# A nanobody against a bacterial STAS domain

A tyrosine on a β-strand sits in the middle of this site on a bacterial STAS domain-containing protein. A leucine and a phenylalanine follow it closely in sequence, and several arginines lie around them.

Target sequence: MFEVEALVAKNRLVVRLWGDLTADEARRVGDAAVAAIDRLRPRFDLLSDLKGVTSLCSESTVQMRRIMEAAKARGFRRVVRVVGRSAEAALVFERTSREMGYDAYLAFSLEEAERLLDVGAP

Starting nanobody (VHH): EVQLVESGGRLVRTGGSLRLSCAASGSILNFAQIGWFRQAPGKEREVVALIYRGGGSPWHADFVKGRFTISRDNAKNTVYLQMNSLKPEDTAVYYCAAYFPSDNQYYWGQGTQVTVSS

In silico complex, binder last:
Amino acid sequence: MFEVEALVAKNRLVVRLWGDLTADEARRVGDAAVAAIDRLRPRFDLLSDLKGVTSLCSESTVQMRRIMEAAKARGFRRVVRVVGRSAEAALVFERTSREMGYDAYLAFSLEEAERLLDVGAP
Amino acid sequence: EVQLVESGGRLVRTGGSLRLSCAASGSILNFAQIGWFRQAPGKEREVVALIYRGGGSPWHADFVKGRFTISRDNAKNTVYLQMNSLKPEDTAVYYCAAYFPSDNQYYWGQGTQVTVSS
């Protein structure tokens, strides 16, 4: 299950994933996120909410790389990842982020993530 | 060129206490987030406790709530983890890490081993 939203007023891409993410869903997330980036301005933020994810597939990593390549080309400011206590899914994404030369700021609630992004720093 | 150096890890008995220190070579005031992570053998790295640049209440993971306390001394560029009521399950390598928004990266120390014997 997924939700992708461009908050143009806040210059923010929001990606929410939950449950078991299939390969077809991962491709749809990639398509929607890349399209959403085109509607945002340089120095946009990415908020990734993974708190509800129970499983990911290898296609999730492929699509994450695709999304982040588009984000780098557009010019992102900050990446925030909302994680739960048991974070196997977050580990995959953290490893991929490191391979791509950045780390996401780890938040433990949506409220924390939004506070960081709204005022620039906690 | 931020360097984080952990110290204070050692062998302690169940129920004991230990304080970990993380000394930073750069200004600790320039991070957005700094804190402690841990990784036990064969397990995933997990967040233990965090402090935020702007102040506010420190965050502590539920599994350490009431037992561990994170704090900092800005004059010494040092972050501490006071660990009380230690359990064997707390055995892990403890890492200090700081997030710098300008780089979009966490900077990590080398880790310090904490071993809690029964």

All structures and binding effects described here are predicted by computation, and none has been measured. Numbering runs sequentially along each chain and follows no antibody scheme. Target residues are always marked as such, and all others belong to the binder. Each variant is made from, and compared with, the reference: the best design so far.

## CDR1 and CDR3 along the central strand

A32 in CDR1 rests against that tyrosine, target Y105. What does A32R do?

It is predicted to weaken binding, so the starting design remains the reference. The variant cannot be placed on the target reliably. A long, positive side chain may be unwelcome near target R78.

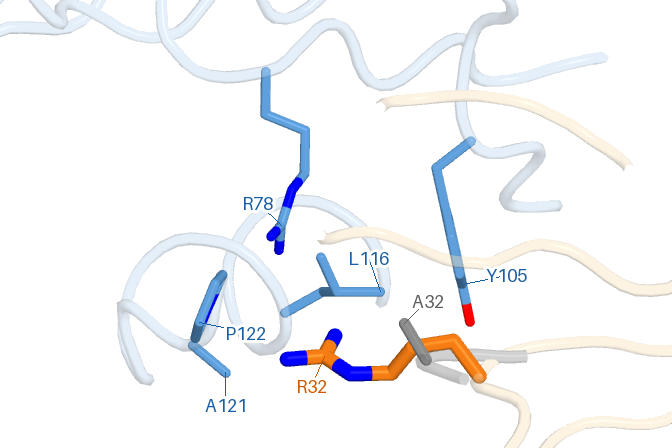
A32R near target R78, Y105 and L116, with the old side chain gray, the new one orange and target residues blue. Dashes in these pictures mark polar contacts in a single prediction; the text counts only contacts that most of the models share.

S102 in CDR3 has no lasting contact with the target. Does S102D matter?

The predicted effect is positive, and this variant becomes the reference. D102 forms a salt bridge with target R78, so the likely gain comes from giving an idle position a charge that complements its neighbor.

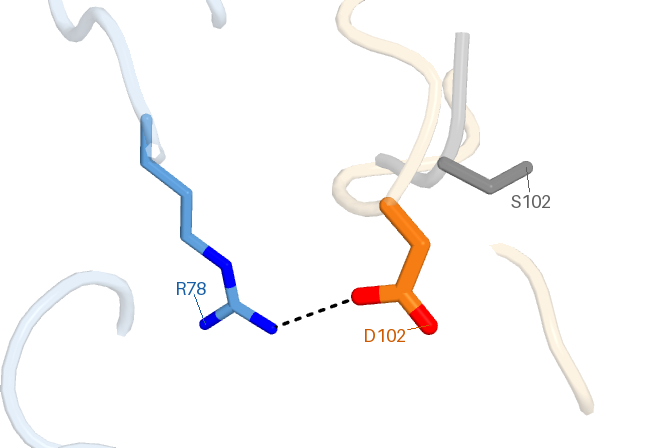
S102D beside target R78.

Q33 lies against target Y105 and hydrogen-bonds to the backbone of target L106. Y99 covers target D103, A104 and Y105, bonding to the backbone of the first and last. How does Q33N + Y99F fare?

The pair is predicted to be strongly deleterious, and no dependable complex emerges. Both substitutions look conservative, but asparagine shortens the amide's reach and phenylalanine lacks the hydroxyl. Lost bonds to the target backbone are a plausible cause, though neither substitution can be singled out.

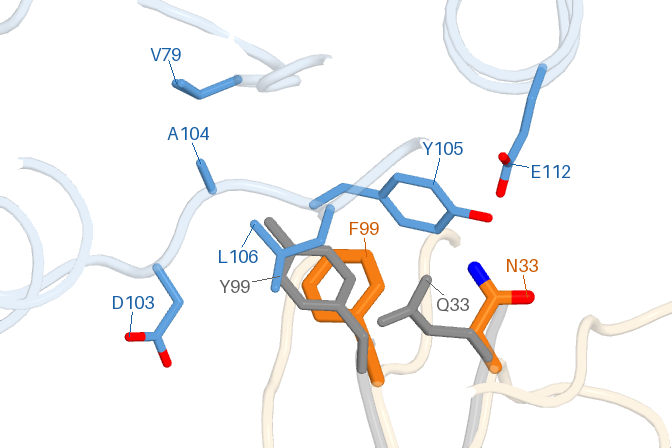
Q33N + Y99F laid onto the reference pose, with target D103, A104, Y105 and L106.

Y106 in CDR3 touches target D103, bonds to it through its own backbone, and also bonds to the backbone of target L106. What follows from Y106N?

The modelled interaction gets much weaker, with no trustworthy binding geometry. Asparagine can form hydrogen bonds, but probably cannot span the distance that the tyrosine ring covers.

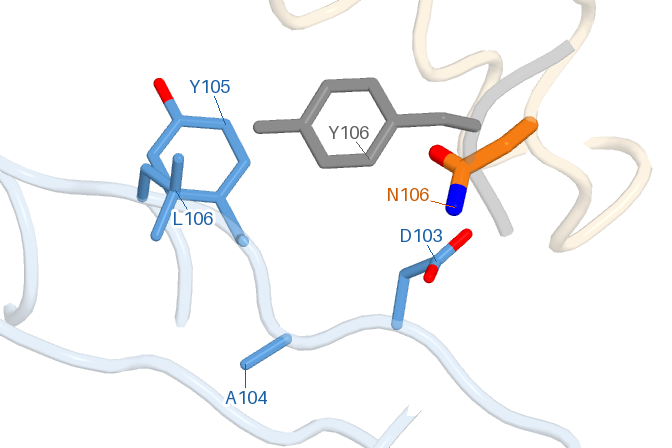
Y106N laid onto the reference pose, with target D103 through L106.

P101 sits against target R78 and L116, while N104 bonds to the backbones of target R77 and D103. What is the effect of P101R + N104P?

This is a far poorer predicted binder, and its placement is uncertain. Arginine may be repelled by target R78, and moving a proline along CDR3 may distort the loop. Either could contribute.

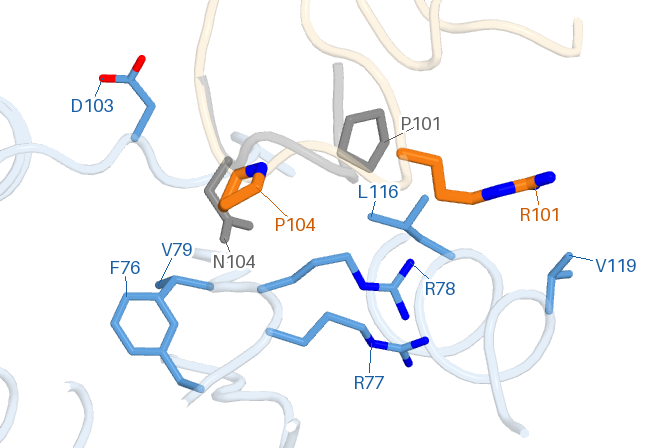
P101R + N104P near target R77, R78, D103 and L116.

## The aromatic patch and its borders

W59 in CDR2 leans on target F108. What happens with W59L?

The substitution is predicted to be deleterious. L59 touches target F108 and E112, but the binder shifts, and Y99 loses its bond to the backbone of target Y105. Leucine perhaps gives up aromatic packing without offering a polar interaction in exchange.

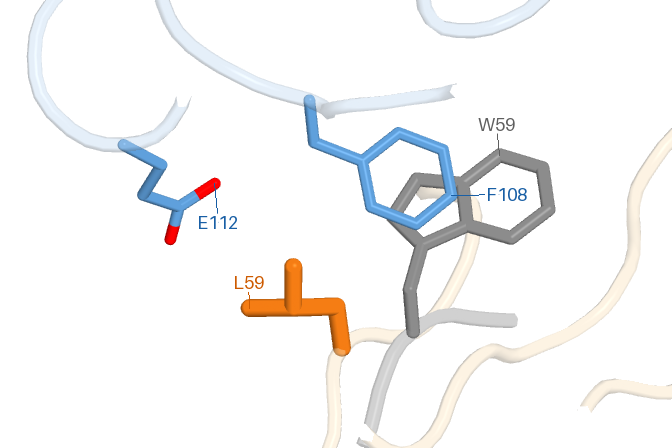
W59L with target F108 and E112.

The reference still has A32 on target Y105 and W59 on target F108. How does A32L + W59D compare?

It is a far better predicted binder and becomes the reference, retaining S102D. L32 reaches target L116 as well as target Y105. D59 stays against target F108 and forms a salt bridge with target R85, whose backbone now bonds to that of D62. Added hydrophobic contact and charge pairing plausibly outweigh some contacts lost by Y99, but each substitution's share is unknown.

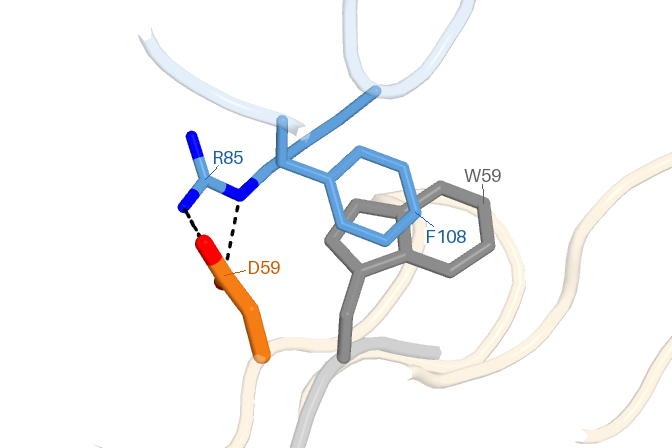
W59D with target R85 and F108.

Y106 now lies along target D103, Y105 and L106, with both hydrogen bonds intact. What does Y106D do?

It is predicted to weaken binding greatly, and no convincing arrangement of the complex results. Aspartate removes the ring and would put a negative charge near target D103, probably a double cost.

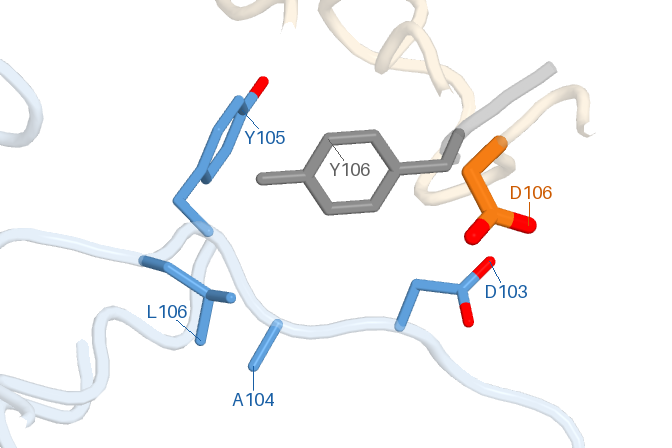
Y106D with target D103 through L106.

G56 in CDR2 only grazes target R115, while D59 pairs with target R85 and touches target F108. What comes of G56D + D59E?

The predicted effect is negative. E59 keeps both contacts, D56 finds no stable partner, and Y106 loses its packing against target L106. A nearby arginine does not guarantee a salt bridge, and the loop may need glycine's flexibility, although this pair alone cannot show that.

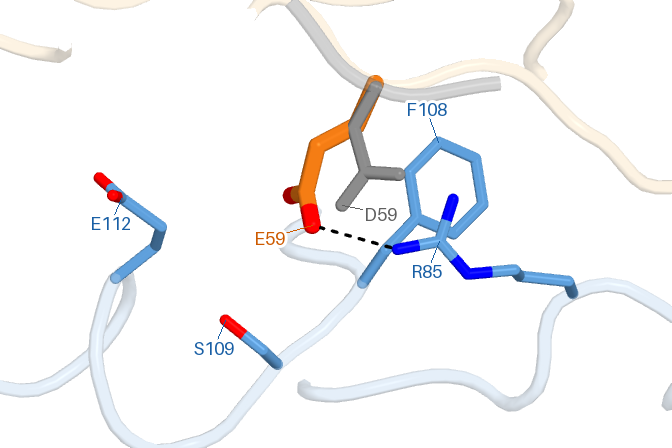
D59E with target R85, F108, S109 and E112.

## CDR3, CDR2 and the flanking charges

Y99 rests on target Y105, and P101 just brushes target R78. How does Y99L + P101L fare?

The modelled interaction gets weaker. L99 still meets target Y105 and L101 reaches target V119, but N104 loses its hold on target R78. The new hydrophobic contact may not repay the loss of tyrosine's ring or proline's rigidity.

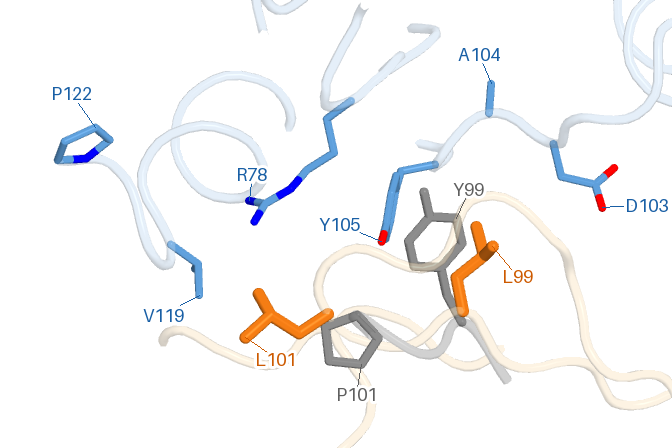
Y99L + P101L near target R78, Y105 and V119.

N104 bonds to the backbone of target R77, and both touches and bonds to target R78. What does N104P do alone?

It is predicted to be deleterious. P104 makes a backbone bond with target D103 but loses both arginine contacts, probably because proline has no side-chain amide to offer.

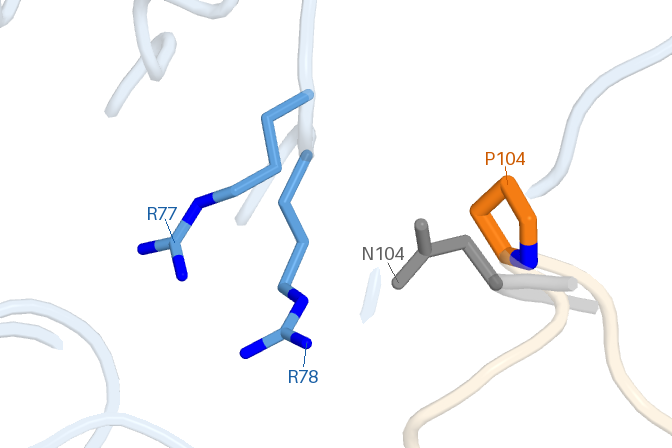
N104P with target R77 and R78.

D59 contacts target R85 and F108. What about D59E alone?

It is predicted to be neutral, and the reference keeps D59. E59 stays on target F108 but shows no salt bridge this time, so that bridge may not be essential. The result also suggests that G56D was the costly half of G56D + D59E.

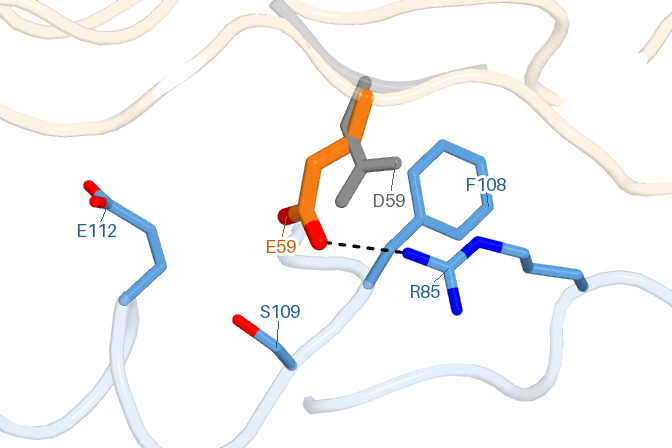
D59E near target R85 and F108.

F100 in CDR3 makes no persistent contact with the target. Does F100G matter?

It is predicted to strengthen binding and joins the reference. G100 has no steady contact either, but neighboring Y99 regains its packing on target D103 and A104 and its bond to the backbone of target D103, while N104 lets go of target R78. The effect is probably indirect, with glycine letting CDR3 settle against the target.

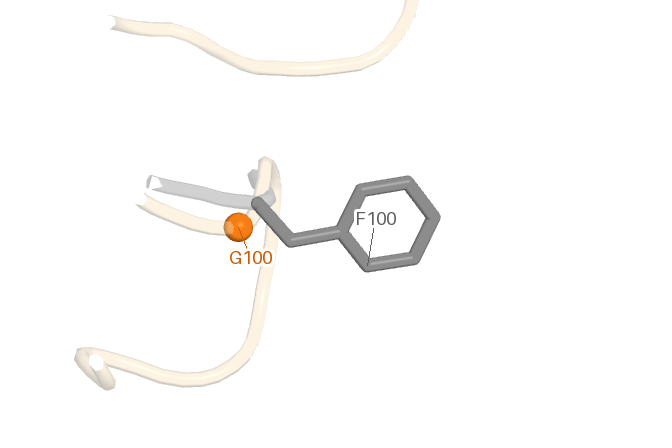
F100G, with no target residue close enough to be drawn.

Y52 in CDR2 covers target Y105, A107 and E112 and bonds to the backbone of target F108. N104 bonds to the backbones of target R77 and D103. What follows from Y52R + N104Y?

The variant is a poorer predicted binder. R52 forms a salt bridge with target E112, and Y104 lies against target R77 and R78. However, the old backbone bonds disappear, L50 leaves target F108, and D59 ends up near the like-charged target E112. These costs seem to exceed the gains.

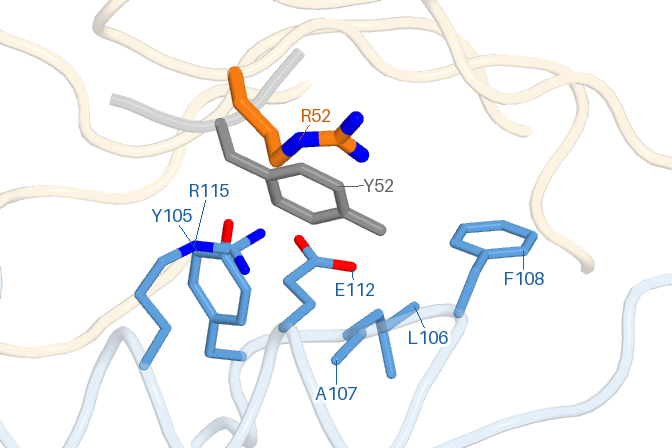
Y52R with target Y105, A107, F108 and E112.

## The target strand and the loop leading into it

N104 holds the backbones of target R77 and D103, while Y106 touches and bonds to target D103 and L106. How does N104H + Y106V compare?

The predicted effect is strongly negative. H104 keeps the backbone bonds and adds contacts with target F76 and Y102. V106 holds target D103 but no longer reaches target L106, and Y52 slips off target Y105 and A107. The shorter side chain at 106 is a reasonable suspect, though histidine may also contribute.

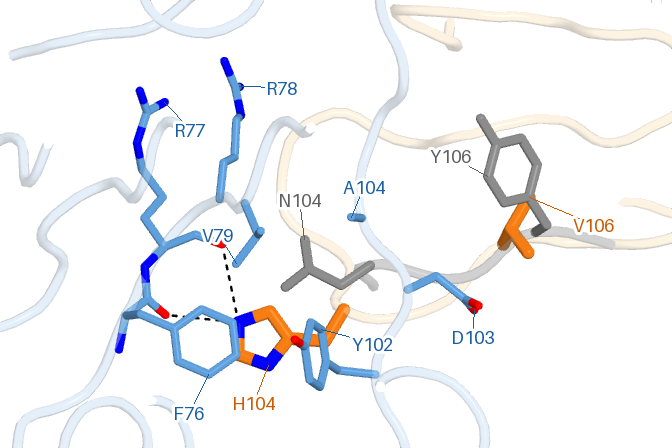
N104H + Y106V with target F76, R77, Y102 and D103.

Y52 engages target Y105, A107, F108 and E112, and Y106 spans target D103 and L106. What does Y52N + Y106G do?

It is predicted to weaken binding. N52 touches only target L116, and G106 keeps just its backbone bond to target D103. Removing two rings likely leaves the strand poorly covered, but the contacts do not explain why this costs less than Y106N or Y106D did.

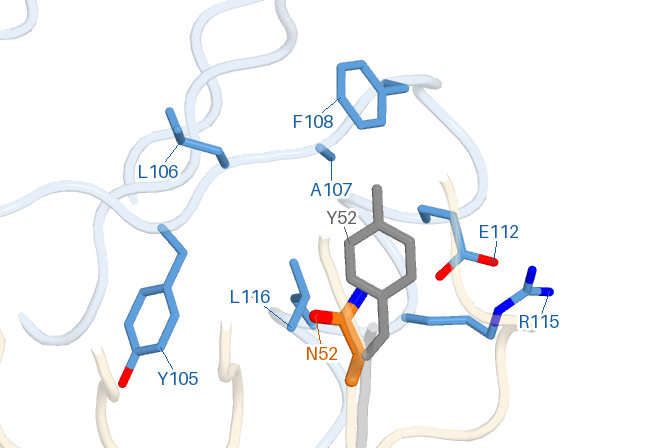
Y52N with target Y105, A107, E112 and L116.

L32 sits against target Y105. What happens with L32Y?

The modelled interaction gets weaker. Y32 touches target R78, Y105 and L116, while Q105 loses its bond to the backbone of target G101. The wider contact brings no benefit, perhaps because the bulky ring disturbs the seating of CDR3.

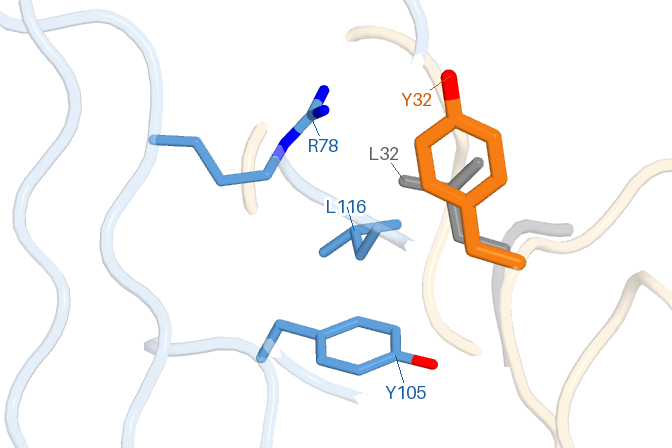
L32Y with target R78, Y105 and L116.

Y99 lies across target D103, A104 and Y105 and bonds to the backbone of the first. What does Y99L do alone?

It is predicted to be deleterious. L99 retains only the contact with target Y105, and Y52 loses several of its own. Leucine apparently cannot supply the reach and hydroxyl that let tyrosine grip this stretch.

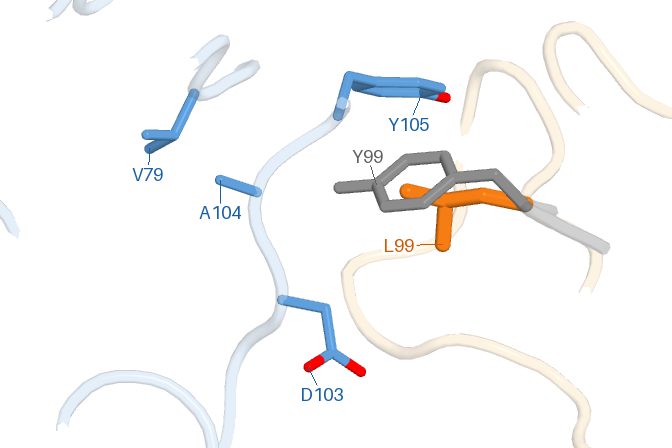
Y99L with target V79, D103, A104 and Y105.

Y106 contacts target D103 and L106, hydrogen-bonding to each. How does Y106P fare?

It gives a poorer predicted binder. P106 still touches target D103, but both hydrogen bonds are gone. The likely reason is that proline has neither a backbone NH nor a hydroxyl to donate.

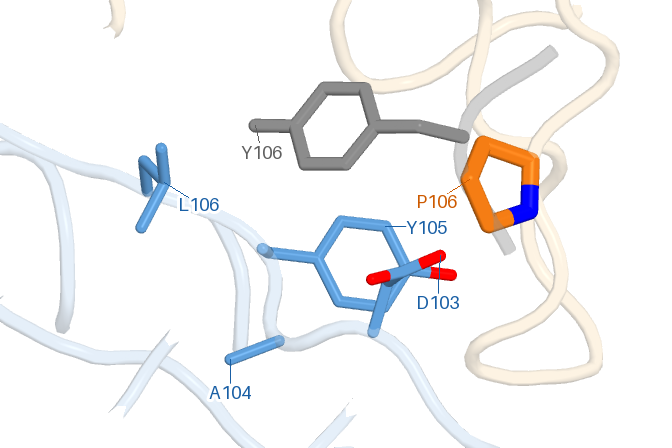
Y106P with target D103 through L106.

## What this target wants from a binder

The best design overall carries A32L + W59D + F100G + S102D. It is a far better predicted binder than the start, and its interface is modelled with confidence.

Final sequence: EVQLVESGGRLVRTGGSLRLSCAASGSILNFLQIGWFRQAPGKEREVVALIYRGGGSPDHADFVKGRFTISRDNAKNTVYLQMNSLKPEDTAVYYCAAYGPDDNQYYWGQGTQVTVSS

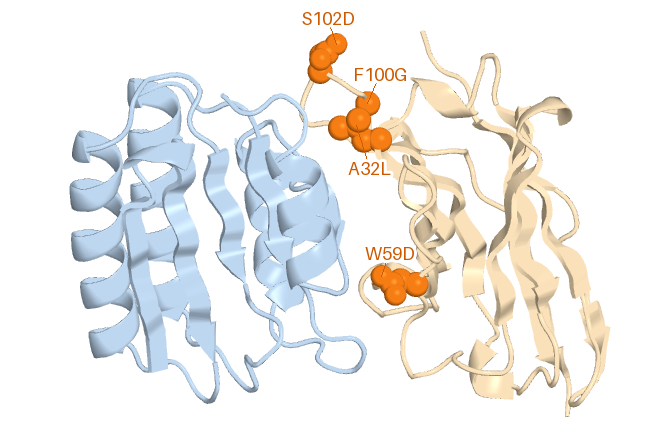
The whole final complex, with the target pale blue, the binder pale orange and the side chains that differ from the start as orange spheres.

The predictions favor a binder that covers target D103 through F108 while hydrogen-bonding to its backbone. Y52, Y99 and Y106 do both, supported by the amides of Q33 and N104. Single substitutions back the choice of Y99, N104 and Y106, whereas the evidence for Q33 and Y52 comes only from pairs.

Around this core, the predictions favor a medium-sized hydrophobic residue at 32 together with an acid at 59, near target R85, where aspartate and glutamate do about equally well. They also favor aspartate at 102, which paired with target R78 when introduced, although that bridge is not a steady feature of the final model. Glycine is preferred at 100, probably for the shape it allows CDR3 to take.

They disfavor replacing the core tyrosines, placing arginine or tyrosine at 32, and putting proline at 104 or 106. An acid without a partner, as at 56, also looks costly, and new salt bridges or extra packing tend not to help when they displace the core's backbone hydrogen bonds.